Student: The target is a bacterial DUF4440 domain-containing protein: MRFILFLTLLGVLAGMPTHAQKARPADQQQIAALMATQTSAWNKGDIEGFMTTYWHSDSLLFIGKNGVTYGWQATLDRYKKTYPDAAAMGKLDFKLLEFKPLASDTYLLIGKWHLERTIGDLQGHFSLILQKIKGQWKIIADHSS

The starting minibinder is: QEESVMEEFLKRLNNATFEEALEILEEYAKKADSGEMTEDEREFFKGFAQMLREFRERRRLEQ

Computed backbone of the complex, before any changes:
């Protein structure tokens, strides 16, 4: 029993903090800037530019109403299919609600999204996991409802 | 005025560790089965919980 507890504590120290952490202002600013890059690209009709904020990996996790998509390319293809033209894309706006550090290089972001569209507005919440990869914040997991 | 489900959740999440956040999410997903939530809220908490479970599993495999 004591040996198991010791290994558990070492595993936690290596992977995850044992106490809640507060968002660091510099990280929060950098992540907010990433999200602004995403809306700017979308609002120009540039889904390719929108996708640059995502981790370019087969391991990218995307969860939406129609199920799970794995990988950057498949996620791009899913966005193009769901939003095939300017009327479908509309104008995107975010309200960022909670920046929560999970580790020194990993954040959870919760917010609201809204699409203003002539064919009917859409809205919902999102939760994102962002990781700092080679000095840059990237979305590595995305759930949008 | 009564606090929304989302506002209540965000307050609890603010001071949570990762494992506590997952526990809170599972609690809210269970509440959805009782009919206390909108469809949109139910979809949010279920999908978010799935995302965190998959992230935790990925991180476990990398260690």
């Amino acid at each position: 029993m004591r040996f198991i507890l010791f290994l558990t504590l070492l595993g936690v120290l290596a992977g995850m903090p044992t106490h809640a952490q507060k968002a660091r202002p510099a990280d929060q600013q950098q992540i907010a800037a990433l999200m602004a890059t995403q809306t700017s690209a979308w609002n120009k009709g540039d889904i390719e530019g929108f996708m640059t904020t995502y981790w370019h990996s087969d391991s990218l996790l995307f969860i939406g109403k129609n199920g799970v998509t794995y990988g950057w390319q498949a996620t791009l293809d899913r966005y193009k299919k769901t939003y095939p033209d300017a009327a479908a894309m509309g104008k995107l706006d975010f309200k960022l609600l909670e920046f929560k550090p999970l580790a020194s290089d990993t954040y959870l972001l919760i917010g609201k999204w809204h699409l203003e569209r002539t064919i009917g507005d859409l809205q919902g919440h999102f939760s994102l996991i962002l990781q700092k990869i080679k000095g840059q914040w990237k979305i590595i997991a995305d759930h949008s409802s | 005025q009564e606090e929304s489900v989302m506002e209540e959740f965000l307050k609890r999440l603010n001071n949570a560790t990762f494992e506590e956040a997952l526990e809170i999410l599972e609690e809210y997903a269970k509440k959805a089965d009782s009919g206390e939530m909108t469809e949109d809220e139910r979809e949010f908490f279920k999908g978010f919980a799935q995302m965190l479970r998959e992230f935790r599993e990925r991180r476990r495999l990398e260690q």

Tutor: All structures and binding effects discussed here come from prediction, not measurement.

Student: What happens with aspartate in place of Leu13 in the binder?

Tutor: It ranks worse, so the starting design remains the reference. Leu13, in the first helix, packs against target Lys100 and Ile110 and makes a backbone hydrogen bond to Lys100. Aspartate keeps none of this, probably because a short, charged side chain suits that greasy surface poorly.

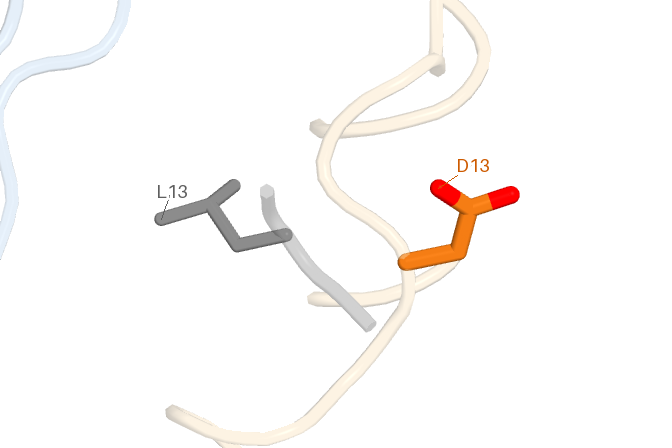
Aspartate (orange) in place of Leu13 (gray), with no target residue, otherwise blue, near enough to draw. The close-ups each come from a single predicted structure, whose polar contacts are dashed; only those that persist from model to model count as bonds in the text.

Student: How about arginine in place of Asn14, methionine in place of Phe44 and tyrosine in place of Phe48?

Tutor: These are predicted to weaken binding greatly. Arg14 forms a salt bridge with target Glu98, but in the third helix both replacements lose target Ile110, Tyr48 also loses Leu108, and the binder shifts. The lost hydrophobic packing may outweigh the new charge pair.

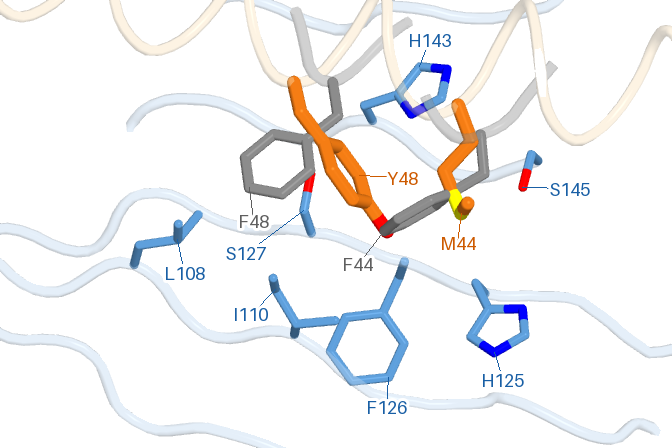
The swaps at binder positions 44 and 48, with target Leu108, Ile110, His125 and Ser127.

Student: And phenylalanine in place of Leu10, valine in place of Leu13 and glutamine in place of Glu54?

Tutor: That design ranks far worse. Phe10 adds a contact with target His125, but the shorter Val13 stops packing on target Lys100 and Ile110, and Gln54 lacks glutamate's hydrogen bond to target Tyr70. Either loss could contribute.

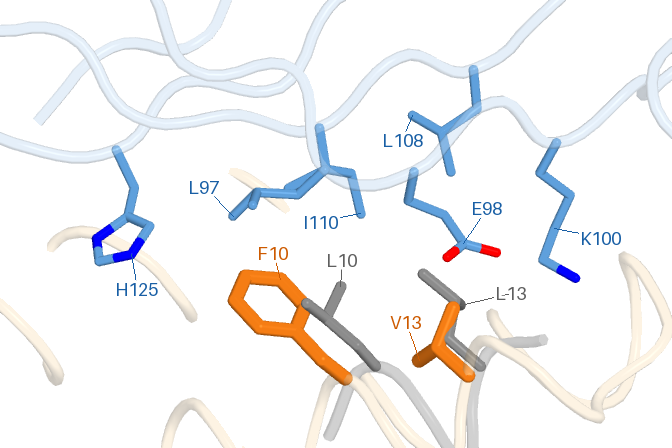
The swaps at binder positions 10 and 13, with target Leu97, Lys100, Ile110 and His125.

Student: What about phenylalanine in place of Leu13, serine in place of Glu54 and glutamine in place of Arg59?

Tutor: The combination is predicted to diminish binding. Phe13 keeps leucine's contacts and adds target Leu108, while position 59 is peripheral either way. Little Ser54 hardly reaches target Leu61 and loses the bond to Tyr70, making it a plausible cause.

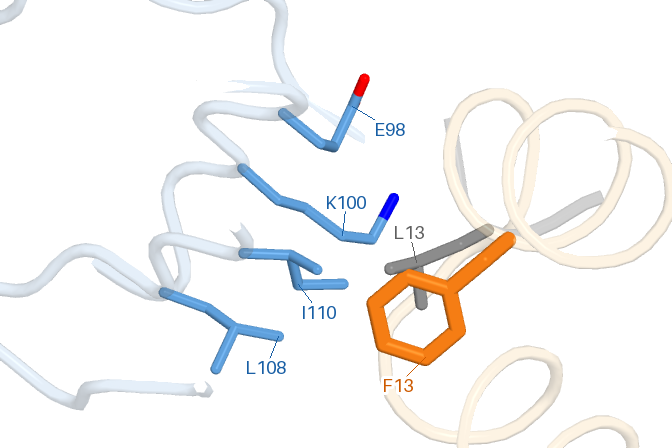
Phenylalanine in place of Leu13, with target Lys100, Leu108 and Ile110.

Student: Suppose we put phenylalanine in place of Leu10, tyrosine in place of Gln50 and tryptophan in place of Phe55?

Tutor: It is predicted to bind much worse. Each adds contacts: Phe10 with target His125, Tyr50 with target Val68 and Tyr70, and Trp55 with target Leu102 and Thr106. However, the binder moves, position 55 leaves target Ile140, and Glu54 loses its hydrogen bond. Together the rings may be too bulky.

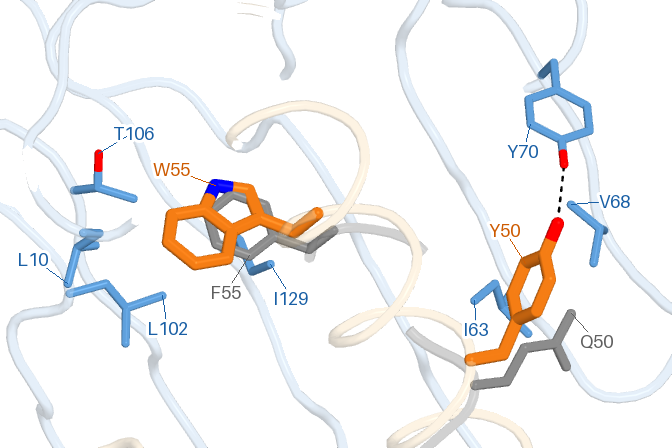
The swaps at binder positions 50 and 55, with target Val68, Tyr70, Leu102 and Thr106.

Student: What comes of isoleucine in place of Leu13, alanine in place of Gly47 and aspartate in place of Glu54?

Tutor: Modest as they look, they rank far worse. No reliable binding arrangement emerges, so contacts cannot explain the result. Gly47 sits near target Ile63 and His143 in the reference, where even a methyl group might crowd.

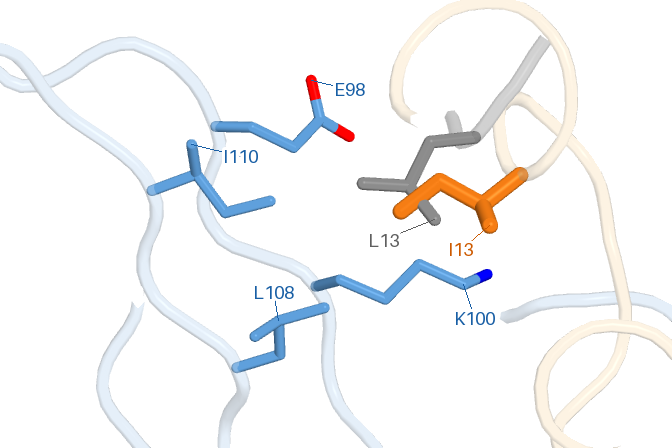
Isoleucine in place of Leu13, with target Lys100, Leu108 and Ile110.

Student: And glutamate in place of Leu13, leucine in place of Phe44 and glycine in place of Phe48?

Tutor: They are predicted to be very harmful. Leu44 keeps phenylalanine's partners, but Glu13 only grazes target Lys100, and Gly48 gives up target Leu108 and Ile110. Binder residues 14 and 16 also lose their backbone bonds to Lys100. Charge at 13 again looks unsuitable, and glycine may loosen the helix.

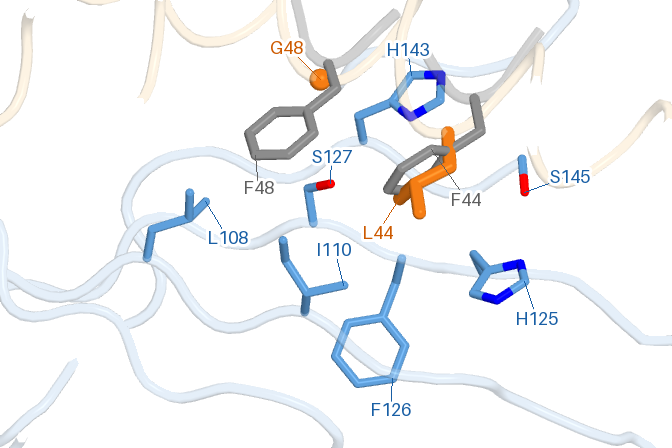
The swaps at binder positions 44 and 48, with target Leu108, Ile110 and His125.

Student: How does the binder fare with tryptophan in place of Thr17, histidine in place of Phe55 and tryptophan in place of Arg59?

Tutor: It ranks much worse. In the reference, Thr17 rests on target His19 and Phe55 on target Ile129 and Ile140. The variant's placement is too uncertain to say what replaces those contacts or which swap matters.

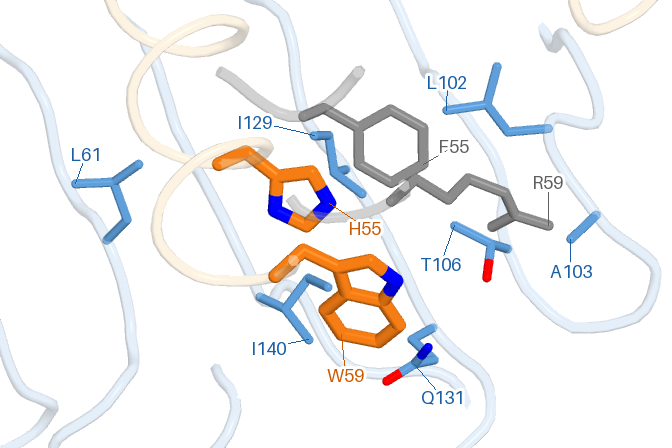
The swaps at binder positions 55 and 59, with target Ala103, Ile129 and Ile140.

Student: What does tyrosine in place of Phe44 do alone?

Tutor: It is predicted to strengthen binding, and this design becomes the reference. The ring keeps target His125, trades Ile110 for Phe126 and His143, and hydrogen-bonds to target Ser127. The added hydroxyl probably suits this partly polar patch.

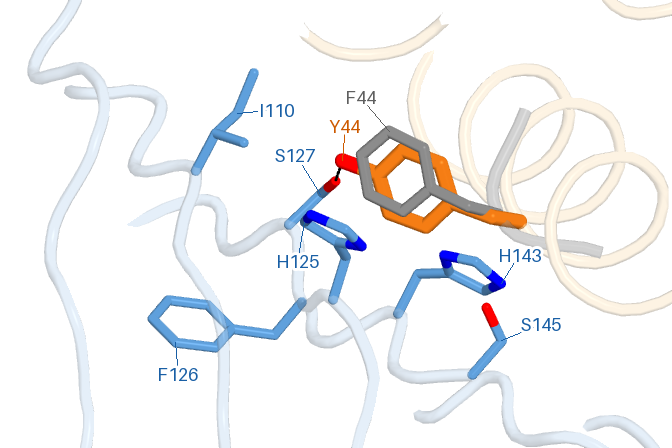
Tyrosine in place of Phe44, with target His125, Phe126, Ser127 and His143.

Student: And leucine in place of Met51?

Tutor: That is predicted to be harmless, with no real gain, so it is not kept. Leucine retains methionine's contacts with target Ser127, Ile129 and Ala141 through His143, and adds Leu61 and Ile63. Either hydrophobic side chain seems to fill this central site.

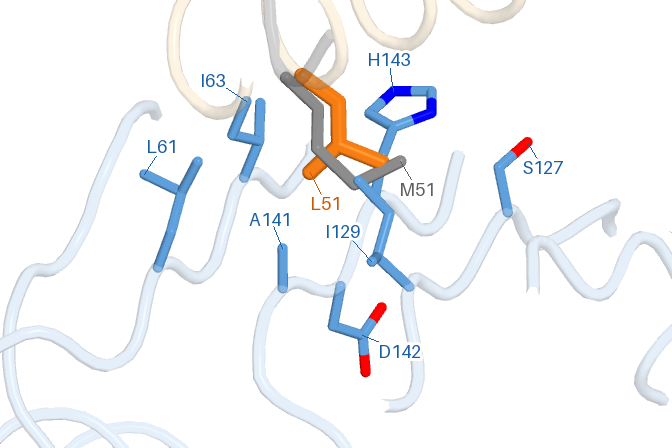
Leucine in place of Met51, with target Leu61, Ile63, Ile129 and His143.

Student: What about tyrosine in place of Phe48 by itself?

Tutor: It is predicted to bind far worse, and no dependable pose is found. Phe48 packs against target Leu108, Ile110 and Ser127, where there may be no room for a hydroxyl. This swap could also account for much of the second round's drop.

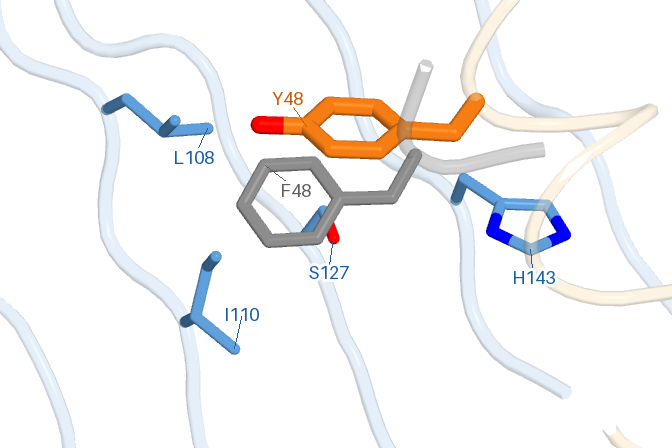
Tyrosine in place of Phe48, with target Leu108, Ile110 and Ser127.

Student: How about lysine in place of Asn14, alanine in place of Phe48 and histidine in place of Phe55?

Tutor: Together they are predicted to boost binding, and all three enter the reference. Lys14 restores a backbone hydrogen bond to target Lys100. Ala48 gives up the ring's packing, and His55 keeps only target Ile129, while binder Phe9 regains target Ile110. Smaller side chains may let the helices settle closer, but the contacts do not fully explain the gain or single out a swap.

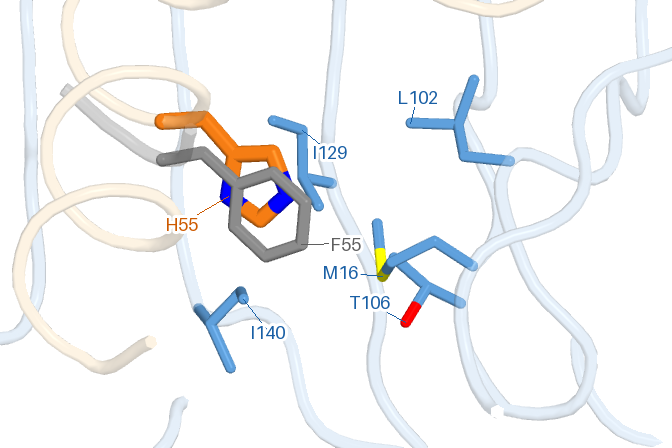
Histidine in place of Phe55, with target Met16, Thr106, Ile129 and Ile140.

Student: And threonine in place of Ser4, alanine in place of Ser34 and leucine in place of Met51?

Tutor: This ranks better and becomes the reference. Positions 4 and 34 make no lasting target contact, Leu51 keeps methionine's partners except target Leu128, and Glu54 loses its bond to target Tyr70. Contacts offer no explanation. Leucine alone made no difference earlier, so its new surroundings may matter, or Ala34 may steady the second helix.

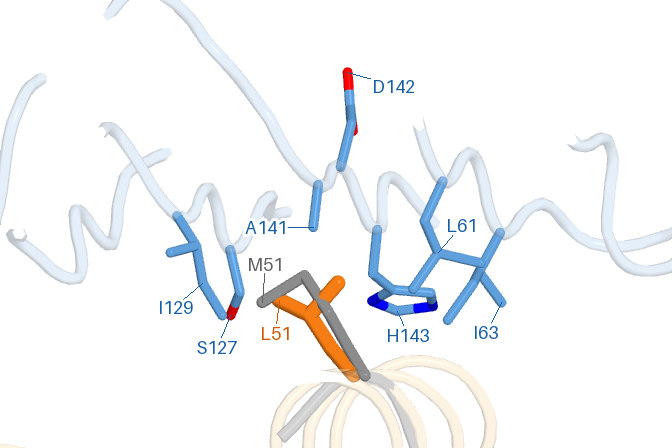
Leucine in place of Met51, with target Ile63, Ser127, Ile129 and His143.

Student: What follows from serine in place of Glu43, threonine in place of Gly47 and tyrosine in place of Gln50?

Tutor: Predicted binding weakens sharply. Ser43 loses most of glutamate's contact with target Ser145, and Tyr50 merely keeps target Ile63. Thr47 presses on target His143 where glycine left space, and its branched side chain may hold the helix away.

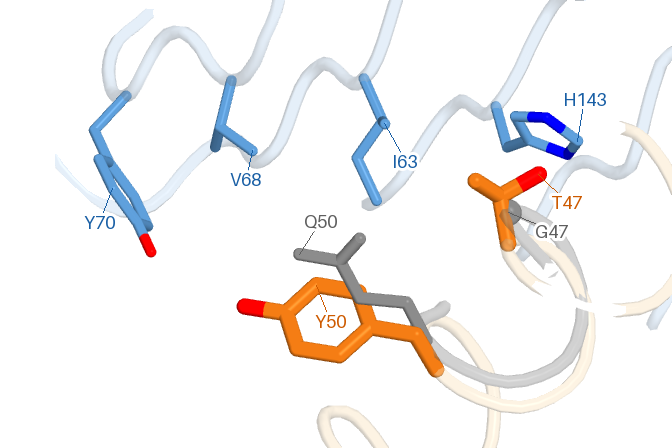
The swaps at binder positions 47 and 50, with target Ile63 and His143.

Student: And arginine in place of Ala16, arginine in place of Gly47 and lysine in place of Arg59?

Tutor: These rank far worse. Arg16 preserves the backbone bond to target Lys100, and Lys59 only brushes the target. Arg47 meets target His143, the binder shifts, and Lys14 loses its backbone bond. Crowding at 47 is again plausible.

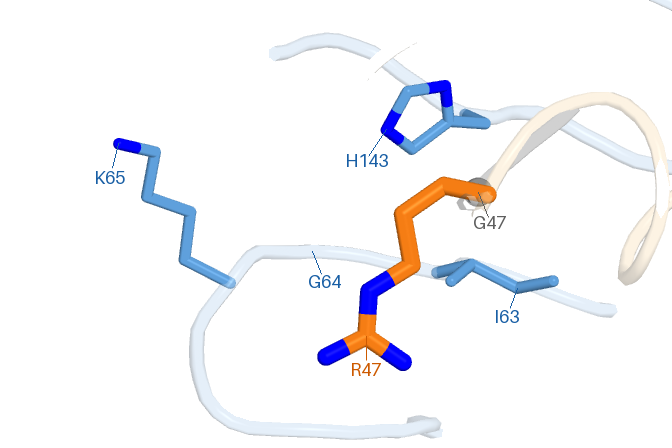
Arginine in place of Gly47, with target Ile63, Lys65 and His143.

Student: What about threonine in place of Lys14, isoleucine in place of Glu19 and tyrosine in place of Gly47?

Tutor: That set is predicted to diminish binding severely. Thr14 loses the backbone bond to target Lys100, and position 19 stays off the interface. Tyr47 finds no stable partner and the binder is displaced, perhaps because the ring cannot fit.

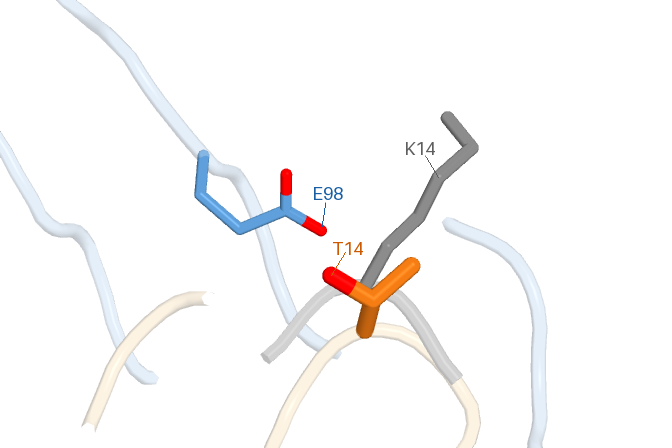
Threonine in place of Lys14, with target Glu98.

Student: How do methionine in place of Phe9, valine in place of Leu52 and isoleucine in place of Arg58 fare?

Tutor: They are predicted to be strongly harmful. Val52 still packs on target Leu108, but Met9 scarcely reaches target Ile110. Isoleucine cannot reproduce arginine's hydrogen bond to the backbone of target Ser59. Both losses may contribute.

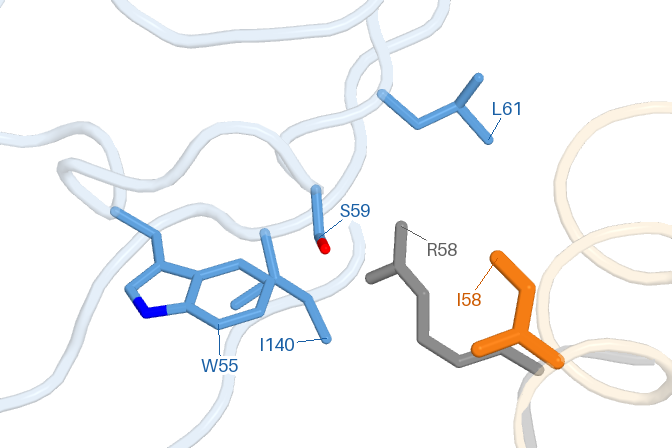
Isoleucine in place of Arg58, with target Trp55, Ser59 and Leu61.

Student: And glycine in place of Asn15?

Tutor: It ranks about the same, so the reference stands. Either residue in this loop only skims target Ala20 and Lys100, suggesting the side chain matters little. A new salt bridge from binder Lys14 to target Glu98 brings no evident benefit.

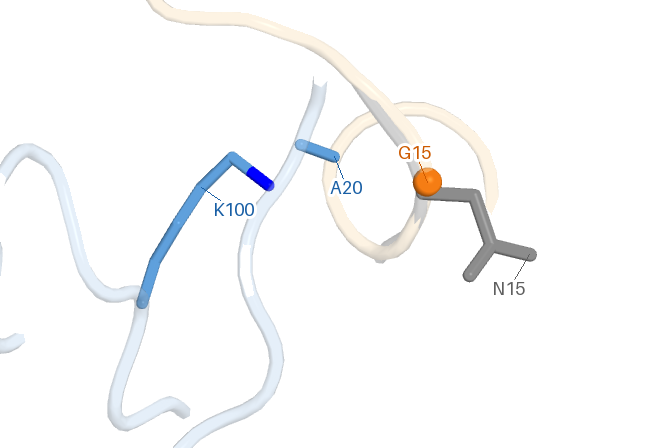
Glycine in place of Asn15, with target Ala20 and Lys100.

Student: Which design is best overall?

Tutor: The one carrying Thr4, Lys14, Ala34, Tyr44, Ala48, Leu51 and His55. It ranks far better than the start, with a confidently predicted interface: QEETVMEEFLKRLKNATFEEALEILEEYAKKADAGEMTEDEREYFKGAAQLLREHRERRRLEQ

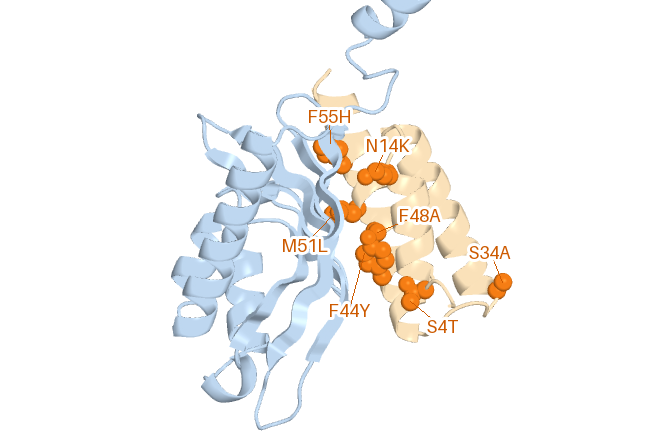
The final complex, target pale blue and binder pale orange, with side chains changed from the start as orange spheres.

Student: So what does this target want from a binder?

Tutor: The predictions favor hydrophobic packing on its strands, edged with hydrogen bonds. In the first helix, they favor Phe9 and Leu10 against target Ile110 and Leu97, and Leu13 beside target Lys100, which bonds to the binder's backbone at 13, 14 and 16.

In the third helix, they favor Tyr44 bonding to target Ser127 and leucine or methionine at 51 amid target Ile63, Ile129 and His143. Glu54 on target Leu61 and Arg58 reaching target Ser59 look worth keeping. Alanine at 48 and histidine at 55 suffice, at least together with Lys14.

The clearest things to avoid are aspartate at 13 and tyrosine at 48. Anything larger than glycine at 47 also looks unfavorable, though those swaps always come with others.